Biochemist: This site on a bacterial hotdog fold thioesterase poses an awkward chemical problem: a small nonpolar patch lies among glutamates and arginines, on strands beside a glycine-containing loop. How does a nanobody cover such a surface while giving its charges suitable partners?

The target is: MIDPQIEAQLRADAYARALGANIEAIEPGYSRVSLVVTPDMLNFHGITHGGVVFSLADIAFAAAGNSHGQTAVALNVNISFTNATGAGAHLVAEAREVNLGRATGLYEIVVTEREGGQLIAQCLATVYRKREYFGRGV

The starting nanobody is: EVQLVESGGGVVQPGGSLRLSCAASGFTIYYADMAWYRQAAGIERELIASIKTFDRISYVDSVKGRFTISRDNSENTMYLQMNSLRAEDTGLYYCARLLDVDGDDVYWGQGTLVTVSS

Co-folded model of the target and the binder:
């Protein structure tokens, strides 16, 4: 269980709110975020825009990467898109911490379609951890 | 359509072993949050083991060390290996797919009966 002040700040993600994403869980080195795809999120082929899928993954990545209270920013993200979805799809992104280095952290993120359980995208991503903390009391 | 079909239940002596199977259809089990529940006569169903995304596994204390949850993604099937069975393990065993973190949205199988008796 993470510090409630850290959790509250992570849940105040303005982009997640604008996108309509729901931050369902945040734990040390883990997060789960969901989104229902709307018609405004489709590309010119009528499928869920890759940018929406990436945004959902990135929100999960940021929550997991910053779950320890040390400021962490994205250094690198590699994403592979494996299956298409459309309007009405319930997407779930889950991020887990794979490894912590001295100034870096490695995370795996998977995006799935909830009803069918299909893999929609998979990421491997690295944060850079700054020497500053947020949500600290004393 | 989501379907969960349990099998492998039966009668076994105390100290014996059984392996339960849950064949899933209508969804891909690998990324789903899955669980085993059991229901003894006269009590509510209880969660006994779960396997979630990233193979995050948990057990209740009463089965820890004796039961092993696993899944075979090529067969789209979840398993529960039950060793060192005791009389108090008797009950209906249900496969479940958990759709939310609160456990309010669950797909259930029909159950398979396990009886541990001499």
């Amino acid at each position: 269980m993470i510090d409630p002040q850290i959790e509250a700040q992570l849940r105040a993600d303005a982009y997640a709110r604008a996108l309509g994403a729901n931050i369902e869980a945040i734990e040390p080195g883990y997060s789960r975020v969901s989104l229902v795809v709307t018609p405004d999120m489709l590309n010119f082929h009528g499928i869920t825009h890759g940018g929406v899928v990436f945004s959902l993954a990135d929100i999960a990545f940021a929550a997991a990467g910053n779950s320890h209270g040390q400021t962490a920013v994205a250094l690198n993200v590699n994403i592979s898109f494996t299956n298409a979805t459309g309007a009405g799809a319930h997407l779930v992104a889950e991020a887990r911490e794979v490894n912590l280095g001295r100034a870096t952290g490695l995370y795996e993120i998977v995006v799935t379609e909830r009803e069918g359980g299909q893999l929609i995208a998979q990421c491997l991503a690295t944060v850079y951890r700054k020497r500053e903390y947020f949500g600290r009391g004393v | 359509e989501v379907q969960l079909v349990e099998s492998g239940g039966g009668v076994v002596q105390p100290g014996g072993s059984l392996r339960l199977s849950c064949a899933a259809s209508g969804f891909t089990i690998y990324y789903a949050d899955m669980a085993w529940y059991r229901q003894a006569a006269g009590i509510e169903r209880e969660l006994i083991a779960s396997i979630k995304t990233f193979d995050r596994i948990s057990y209740v204390d009463s089965v820890k060390g004796r039961f092993t949850i696993s899944r075979d993604n090529s067969e789209n099937t979840m398993y529960l290996q039950m060793n060192s069975l005791r009389a108090e393990d008797t009950g209906l065993y249900y496969c479940a797919r958990l759709l939310d973190v609160d456990g309010d949205d669950v797909y259930w199988g029909q159950g398979t009966l396990v009886t541990v008796s001499s």

Structural biologist: Every structure and binding effect here, however plausible, is computed rather than measured. Numbering is sequential along each chain, with no antibody scheme.

In the starting binder's CDR1, Tyr31 covers target Val110, Thr112 and Leu119, Phe27 and Thr28 meet target Gly116, and Asp33 pairs with target Arg32. In CDR2, Phe54 lies across the strands, while Thr53 and Arg56 engage target Glu94. CDR3 reaches target Arg114 through Arg97, Leu99 and Asp105.

Biochemist: What does D100Q+Y107R do to the binder?

Structural biologist: It is computed to be unfavorable, so the starting design remains the running best. In CDR3, Asp100 grazes target Arg32 and Arg114, and Tyr107 grazes target Glu115; neither replacement holds a contact. The salt bridge from binder Arg56 to target Glu94 and the backbone hydrogen bond from binder Leu99 to target Arg32 also disappear, suggesting an indirect cost.

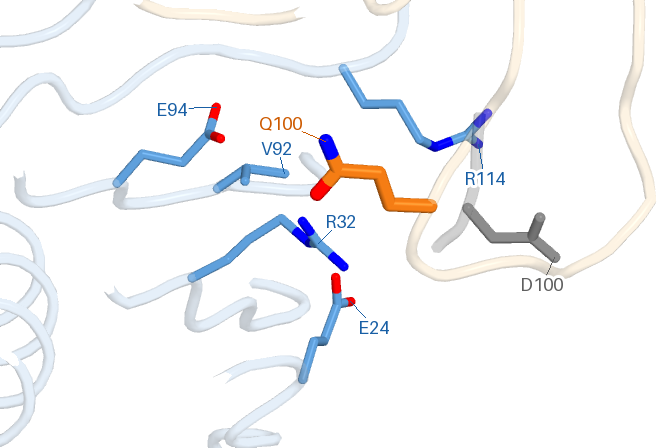
D100Q near target Arg32 and Arg114, with the old side chain gray, the new one orange and target residues blue. Each close-up shows one of several predicted models, with close polar atoms joined by dashes; some don't hold up in repeat predictions, and the text doesn't count them.

Biochemist: And Y31E+R97Y?

Structural biologist: This mutant is computed to be strongly unfavorable, with no reliable binding pose. Glutamate would put a charge on the largely nonpolar patch under binder Tyr31, and tyrosine probably cannot reproduce Arg97's hydrogen bonds to the backbone of target Arg114 and Glu115. Either could be responsible.

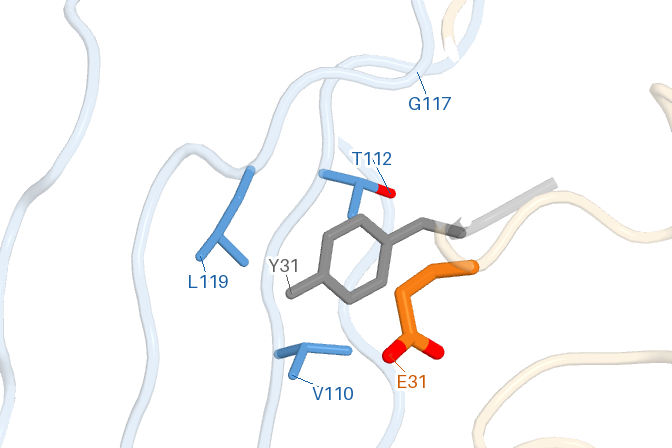
Y31E laid onto the earlier pose, beside target Val110, Thr112 and Leu119.

Biochemist: How about F27L+L98F?

Structural biologist: That pair is computed to be favorable and becomes the running best. Leu27 rests against target Gly116 as phenylalanine does, and CDR3 position 98 has no lasting target contact before or after. Binder Tyr107 now packs against target Glu115, so the loops may settle differently, though neither mutation can be credited alone.

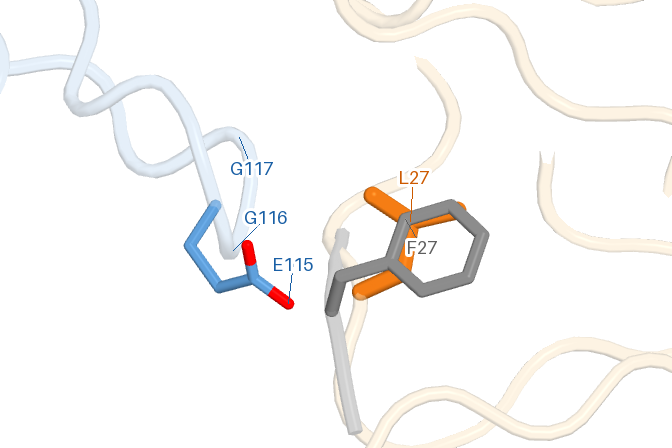
F27L beside target Glu115, Gly116 and Gly117.

Biochemist: What happens with Y31L+F54W?

Structural biologist: The effect is computed to be very unfavorable, and the binder's placement becomes uncertain. Phe54 fits against target Tyr30, Glu94, Ala95, Arg96, Glu108 and Val110, where tryptophan may be too bulky. Leucine at 31 remains nonpolar but lacks tyrosine's broad ring.

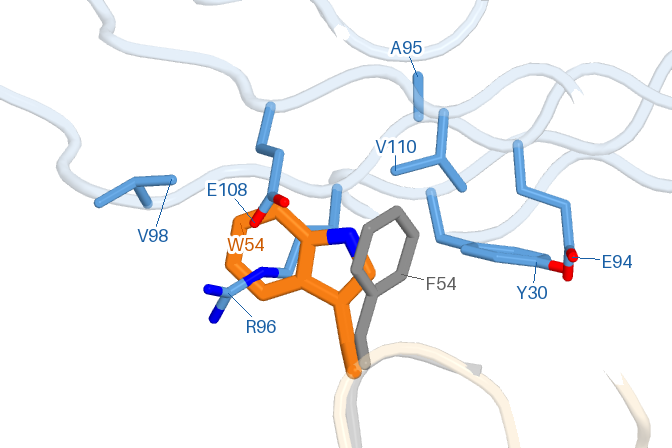
F54W overlaid on the earlier pose, among target Tyr30, Glu94, Arg96 and Val110.

Biochemist: What of R56K+R97A?

Structural biologist: It is computed to be highly unfavorable, leaving no dependable pose. Binder Arg56 packs against and hydrogen-bonds to target Tyr30 while pairing with Glu94. Lysine keeps the charge but lacks the flat guanidinium that probably serves both partners. Alanine at 97 has no side-chain donor for the target's loop backbone.

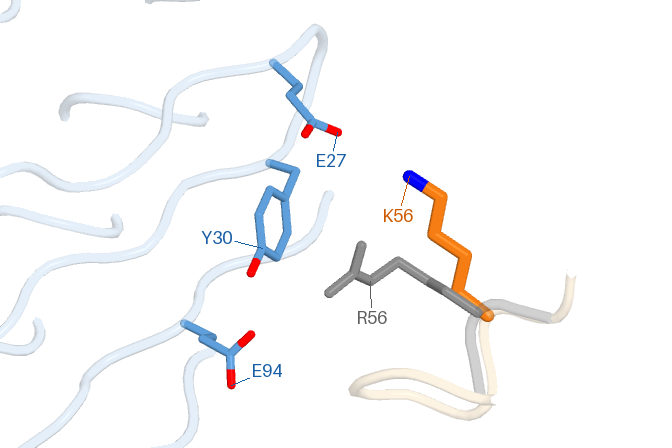
R56K on the earlier pose, near target Glu27, Tyr30 and Glu94.

Biochemist: How does L27F+S58D fare?

Structural biologist: Together they are computed to be strongly unfavorable. The restored Phe27 still meets target Gly116, and CDR2 position 58 makes no stable contact either way. Yet binder Asp105 loses its salt bridge to target Arg114, and Tyr107 its hydrogen bond and packing with target Glu115. The local contacts do not explain those losses.

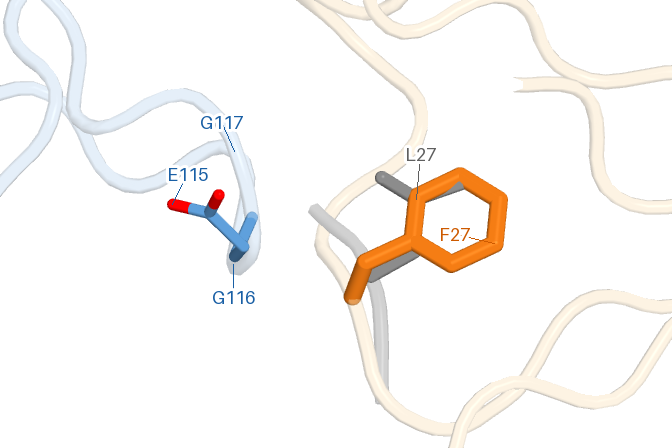
L27F beside target Glu115, Gly116 and Gly117.

Biochemist: And L27S+L99Y?

Structural biologist: This combination is computed to be very unfavorable, without a trustworthy pose. Serine offers target Gly116 less packing surface. Binder Leu99 lies against target Arg114 and makes backbone hydrogen bonds to it and Arg32; a larger ring might displace that backbone.

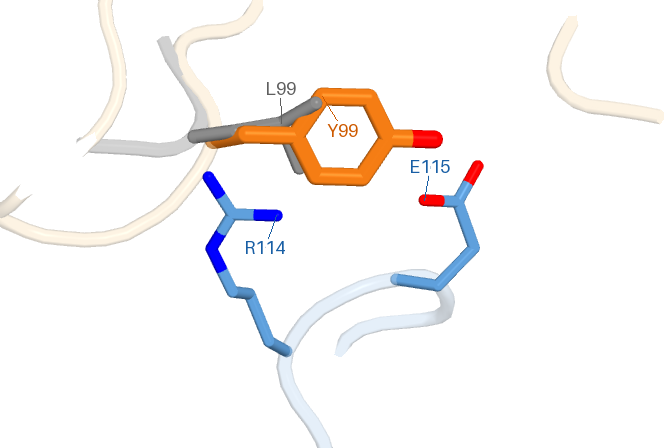
L99Y superimposed on the earlier pose, by target Arg114 and Glu115.

Biochemist: What about L27N+Y31N?

Structural biologist: The two asparagines are computed to be highly unfavorable, and no clear binding mode emerges. Small polar amides probably substitute poorly for leucine against target Gly116 and tyrosine over target Val110, Thr112 and Leu119.

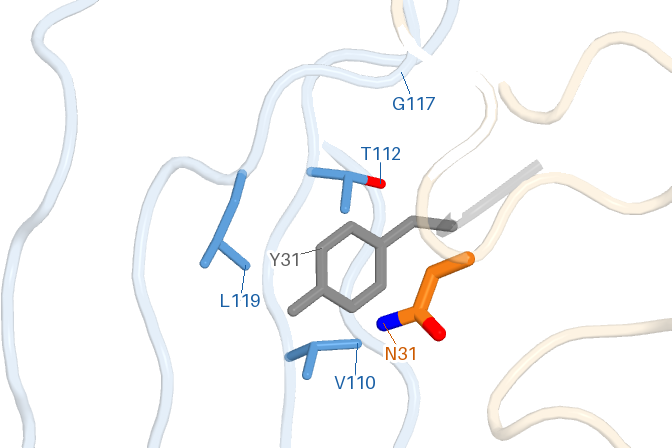
Y31N on the earlier pose, facing target Val110, Thr112 and Leu119.

Biochemist: And L27N+F54S?

Structural biologist: That too is computed to be strongly unfavorable, with the pose unresolved. Serine cannot span the strand surface that binder Phe54 covers, although asparagine beside target Gly116 may share the blame.

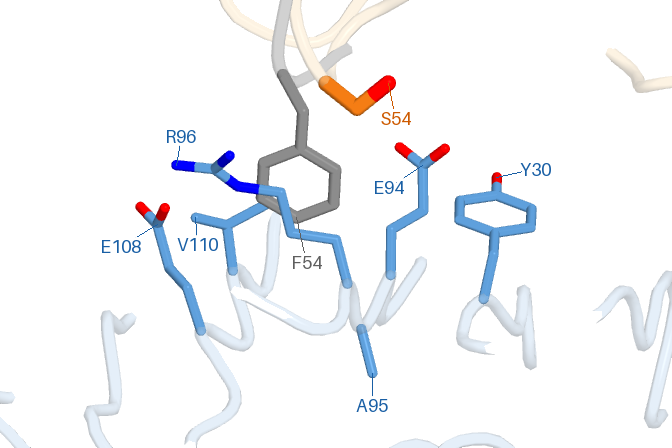
F54S on the earlier pose, among target Tyr30, Glu94, Arg96 and Val110.

Biochemist: What does Y30K+D104T give?

Structural biologist: It is computed to be favorable, and both mutations join the running best. Neither binder position, 30 in CDR1 or 104 in CDR3, holds a target contact before or after, so contacts offer no explanation. Added positive charge might suit this glutamate-rich site, but D100Q+Y107R shows that it is not sufficient.

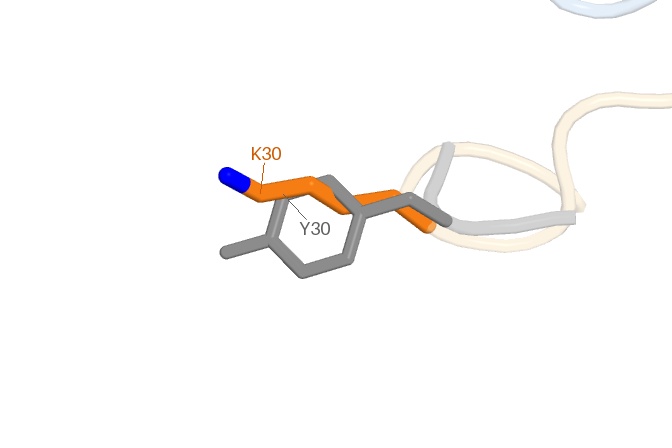
Binder mutation Y30K, with no target residue close enough to draw.

Biochemist: How about G26Y+G103K?

Structural biologist: This pair is also computed to be favorable and is carried forward. Tyr26 in CDR1 only brushes target Gly116, as glycine does, and CDR3 position 103 has no persistent contact with either residue in place. Charge or loop conformation could contribute, but no new contact accounts for the gain.

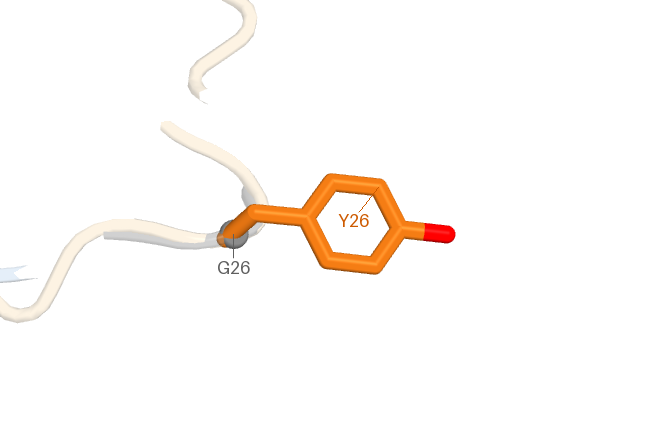
G26Y, with no target residue near enough to show.

Biochemist: What comes of F54R+D105Y?

Structural biologist: Against the new running best, it is computed to be very unfavorable, and the binder cannot be placed reliably. Arginine replaces Phe54's ring with a charge near target Arg96, albeit with glutamates nearby. Tyrosine at 105 removes the carboxylate that pairs with target Arg114.

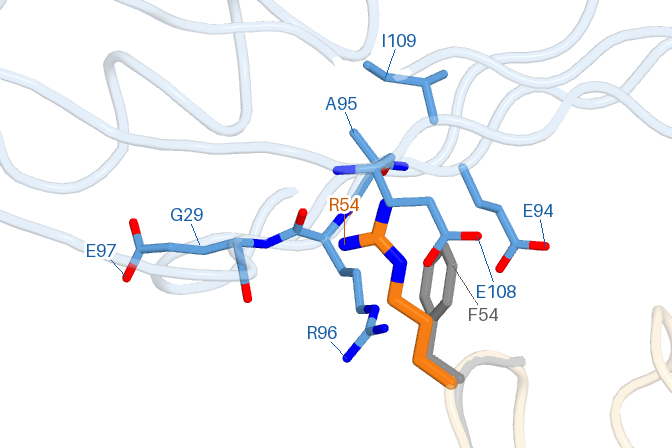
F54R laid onto the earlier pose, near target Glu94, Arg96 and Glu108.

Biochemist: And T53Y+Y107W?

Structural biologist: These enlargements are computed to be strongly unfavorable, with no convincing pose. Binder Thr53 and Tyr107 each combine a hydrogen bond with packing, on target Glu94 and Glu115 respectively. Both replacements can donate hydrogen bonds, but probably from ill-suited positions.

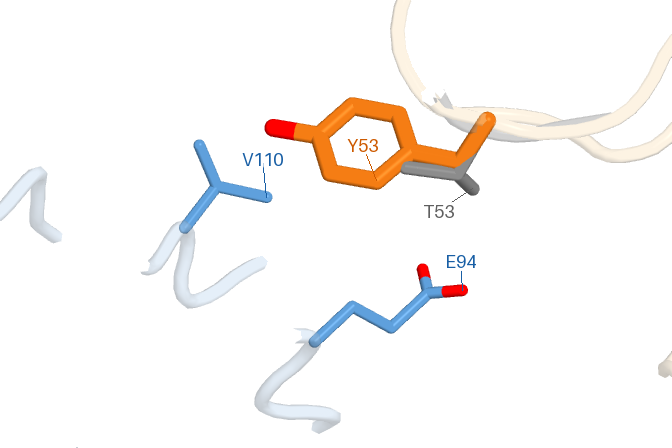
T53Y on the earlier pose, beside target Glu94 and Val110.

Biochemist: What about L27E+Y107F?

Structural biologist: It is computed to be highly unfavorable, leaving the pose in doubt. Glutamate replaces leucine's packing on target Gly116 with a charge that target Glu115 may repel. Phenylalanine keeps the ring at 107 but lacks the hydroxyl that presumably bonds to Glu115.

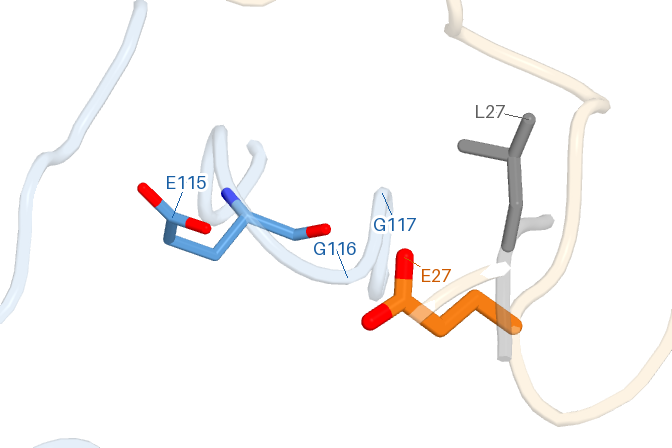
L27E beside target Glu115, Gly116 and Gly117.

Biochemist: How does Y31P+R56K compare?

Structural biologist: The mutant is computed to be very unfavorable and has no well-defined pose. Proline removes the ring over target Val110 and Leu119 and may distort CDR1. Lysine again may fail to serve both target Tyr30 and Glu94.

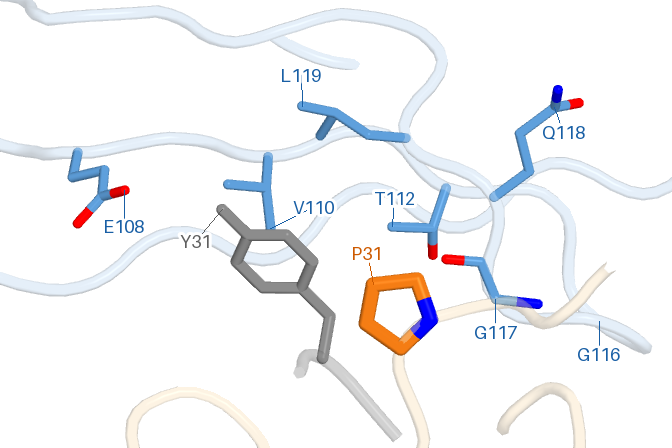
Y31P overlaid on the earlier pose, near target Val110, Thr112 and Leu119.

Biochemist: And R56I+D100Q?

Structural biologist: This change is computed to be strongly unfavorable. Ile56 keeps none of arginine's contacts with target Tyr30 and Glu94, whereas Gln100 grazes target Arg32 and Arg114 as aspartate does. Binder Leu99 also loses its backbone hydrogen bond to Arg114. Position 56 seems the likelier cause, though both mutants containing D100Q lose a Leu99 hydrogen bond.

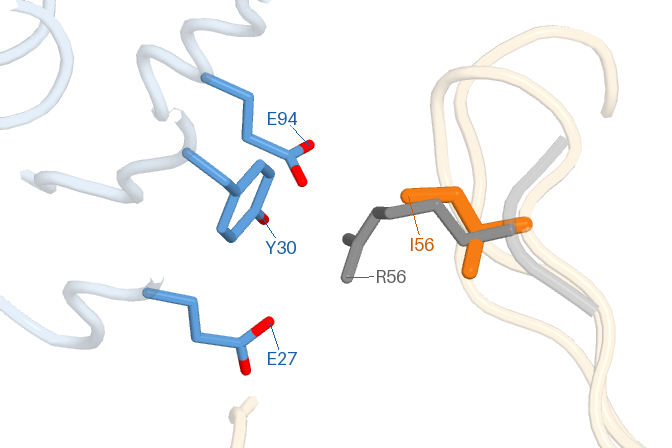
R56I near target Glu27, Tyr30 and Glu94.

Biochemist: What happens with F54S+Y107V?

Structural biologist: Removing both rings is computed to be highly unfavorable, and no credible pose remains. Serine probably leaves the strands around target Ala95 uncovered, while valine cannot supply tyrosine's hydrogen bond to target Glu115.

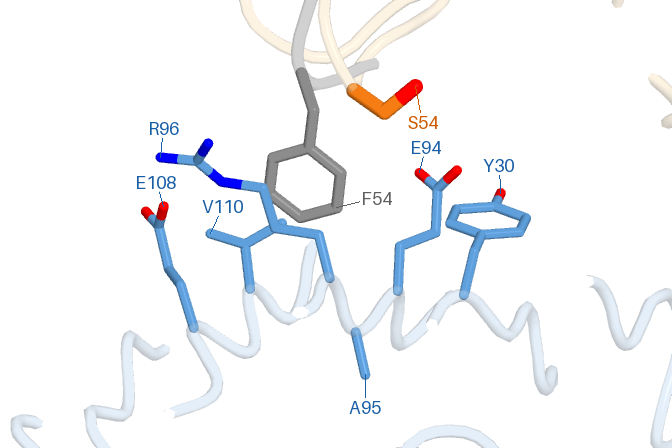
F54S on the earlier pose, by target Tyr30, Ala95, Glu108 and Val110.

Biochemist: What of Y31N+L99Y?

Structural biologist: It is computed to be very unfavorable, again with uncertain placement. Asparagine would cover less of the patch around target Val110, and tyrosine may disturb binder Leu99's packing on target Arg114 and Glu115, along with its backbone hydrogen bonds.

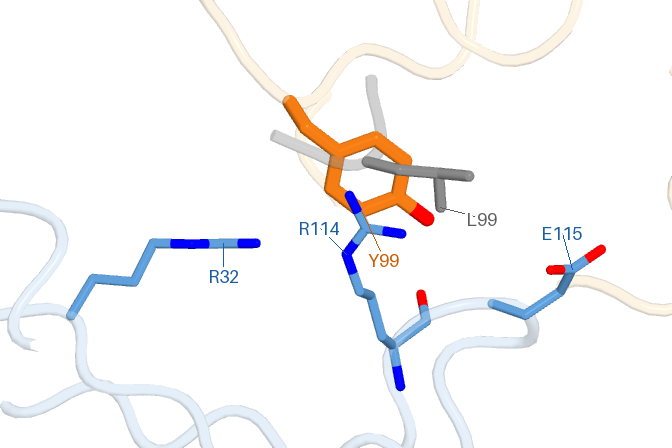
L99Y on the earlier pose, beside target Arg32, Arg114 and Glu115.

Biochemist: Which design is best overall?

Structural biologist: The one carrying G26Y+F27L+Y30K+L98F+G103K+D104T, which is computed to be far more favorable than the start and has a confidently predicted interface.

Its sequence is: EVQLVESGGGVVQPGGSLRLSCAASYLTIKYADMAWYRQAAGIERELIASIKTFDRISYVDSVKGRFTISRDNSENTMYLQMNSLRAEDTGLYYCARFLDVDKTDVYWGQGTLVTVSS

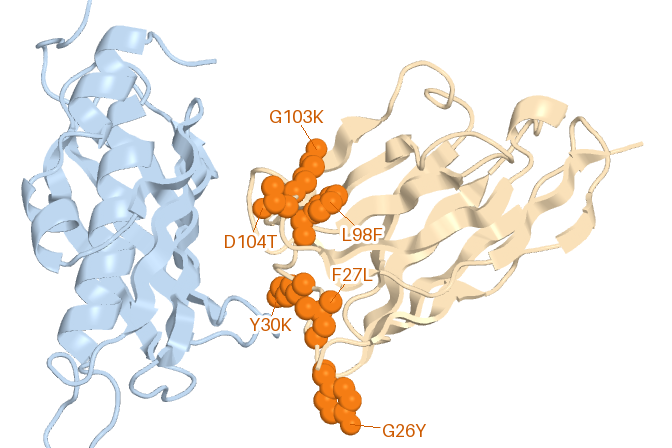
The final complex, with the target pale blue, the binder pale orange and side chains that differ from the start as orange spheres.

Biochemist: So what does this target want from a binder?

Structural biologist: The predictions favor keeping the central contacts and varying their surroundings. On the strands, that means aromatic rings at binder Tyr31 and Phe54, a small hydrogen-bonding Thr53 for target Glu94, and Arg56 bridging target Tyr30 and Glu94. Binder Asp33 pairs with target Arg32 but sits near the like-charged Glu94, and alternatives there are untested.

Along the target's loop, they favor nonpolar Leu27 and the Thr28 backbone against target Gly116. Target Arg114 and Glu115 are met by hydrogen-bond donors at binder Arg97 and Tyr107, an aliphatic Leu99 and an acidic Asp105.

The predictions disfavor small, polar or charged replacements at binder positions 27, 31 and 54, extra bulk at 53, 54, 99 and 107, and the loss of either interface arginine. Because every mutant changes two residues, each single-position preference remains an inference.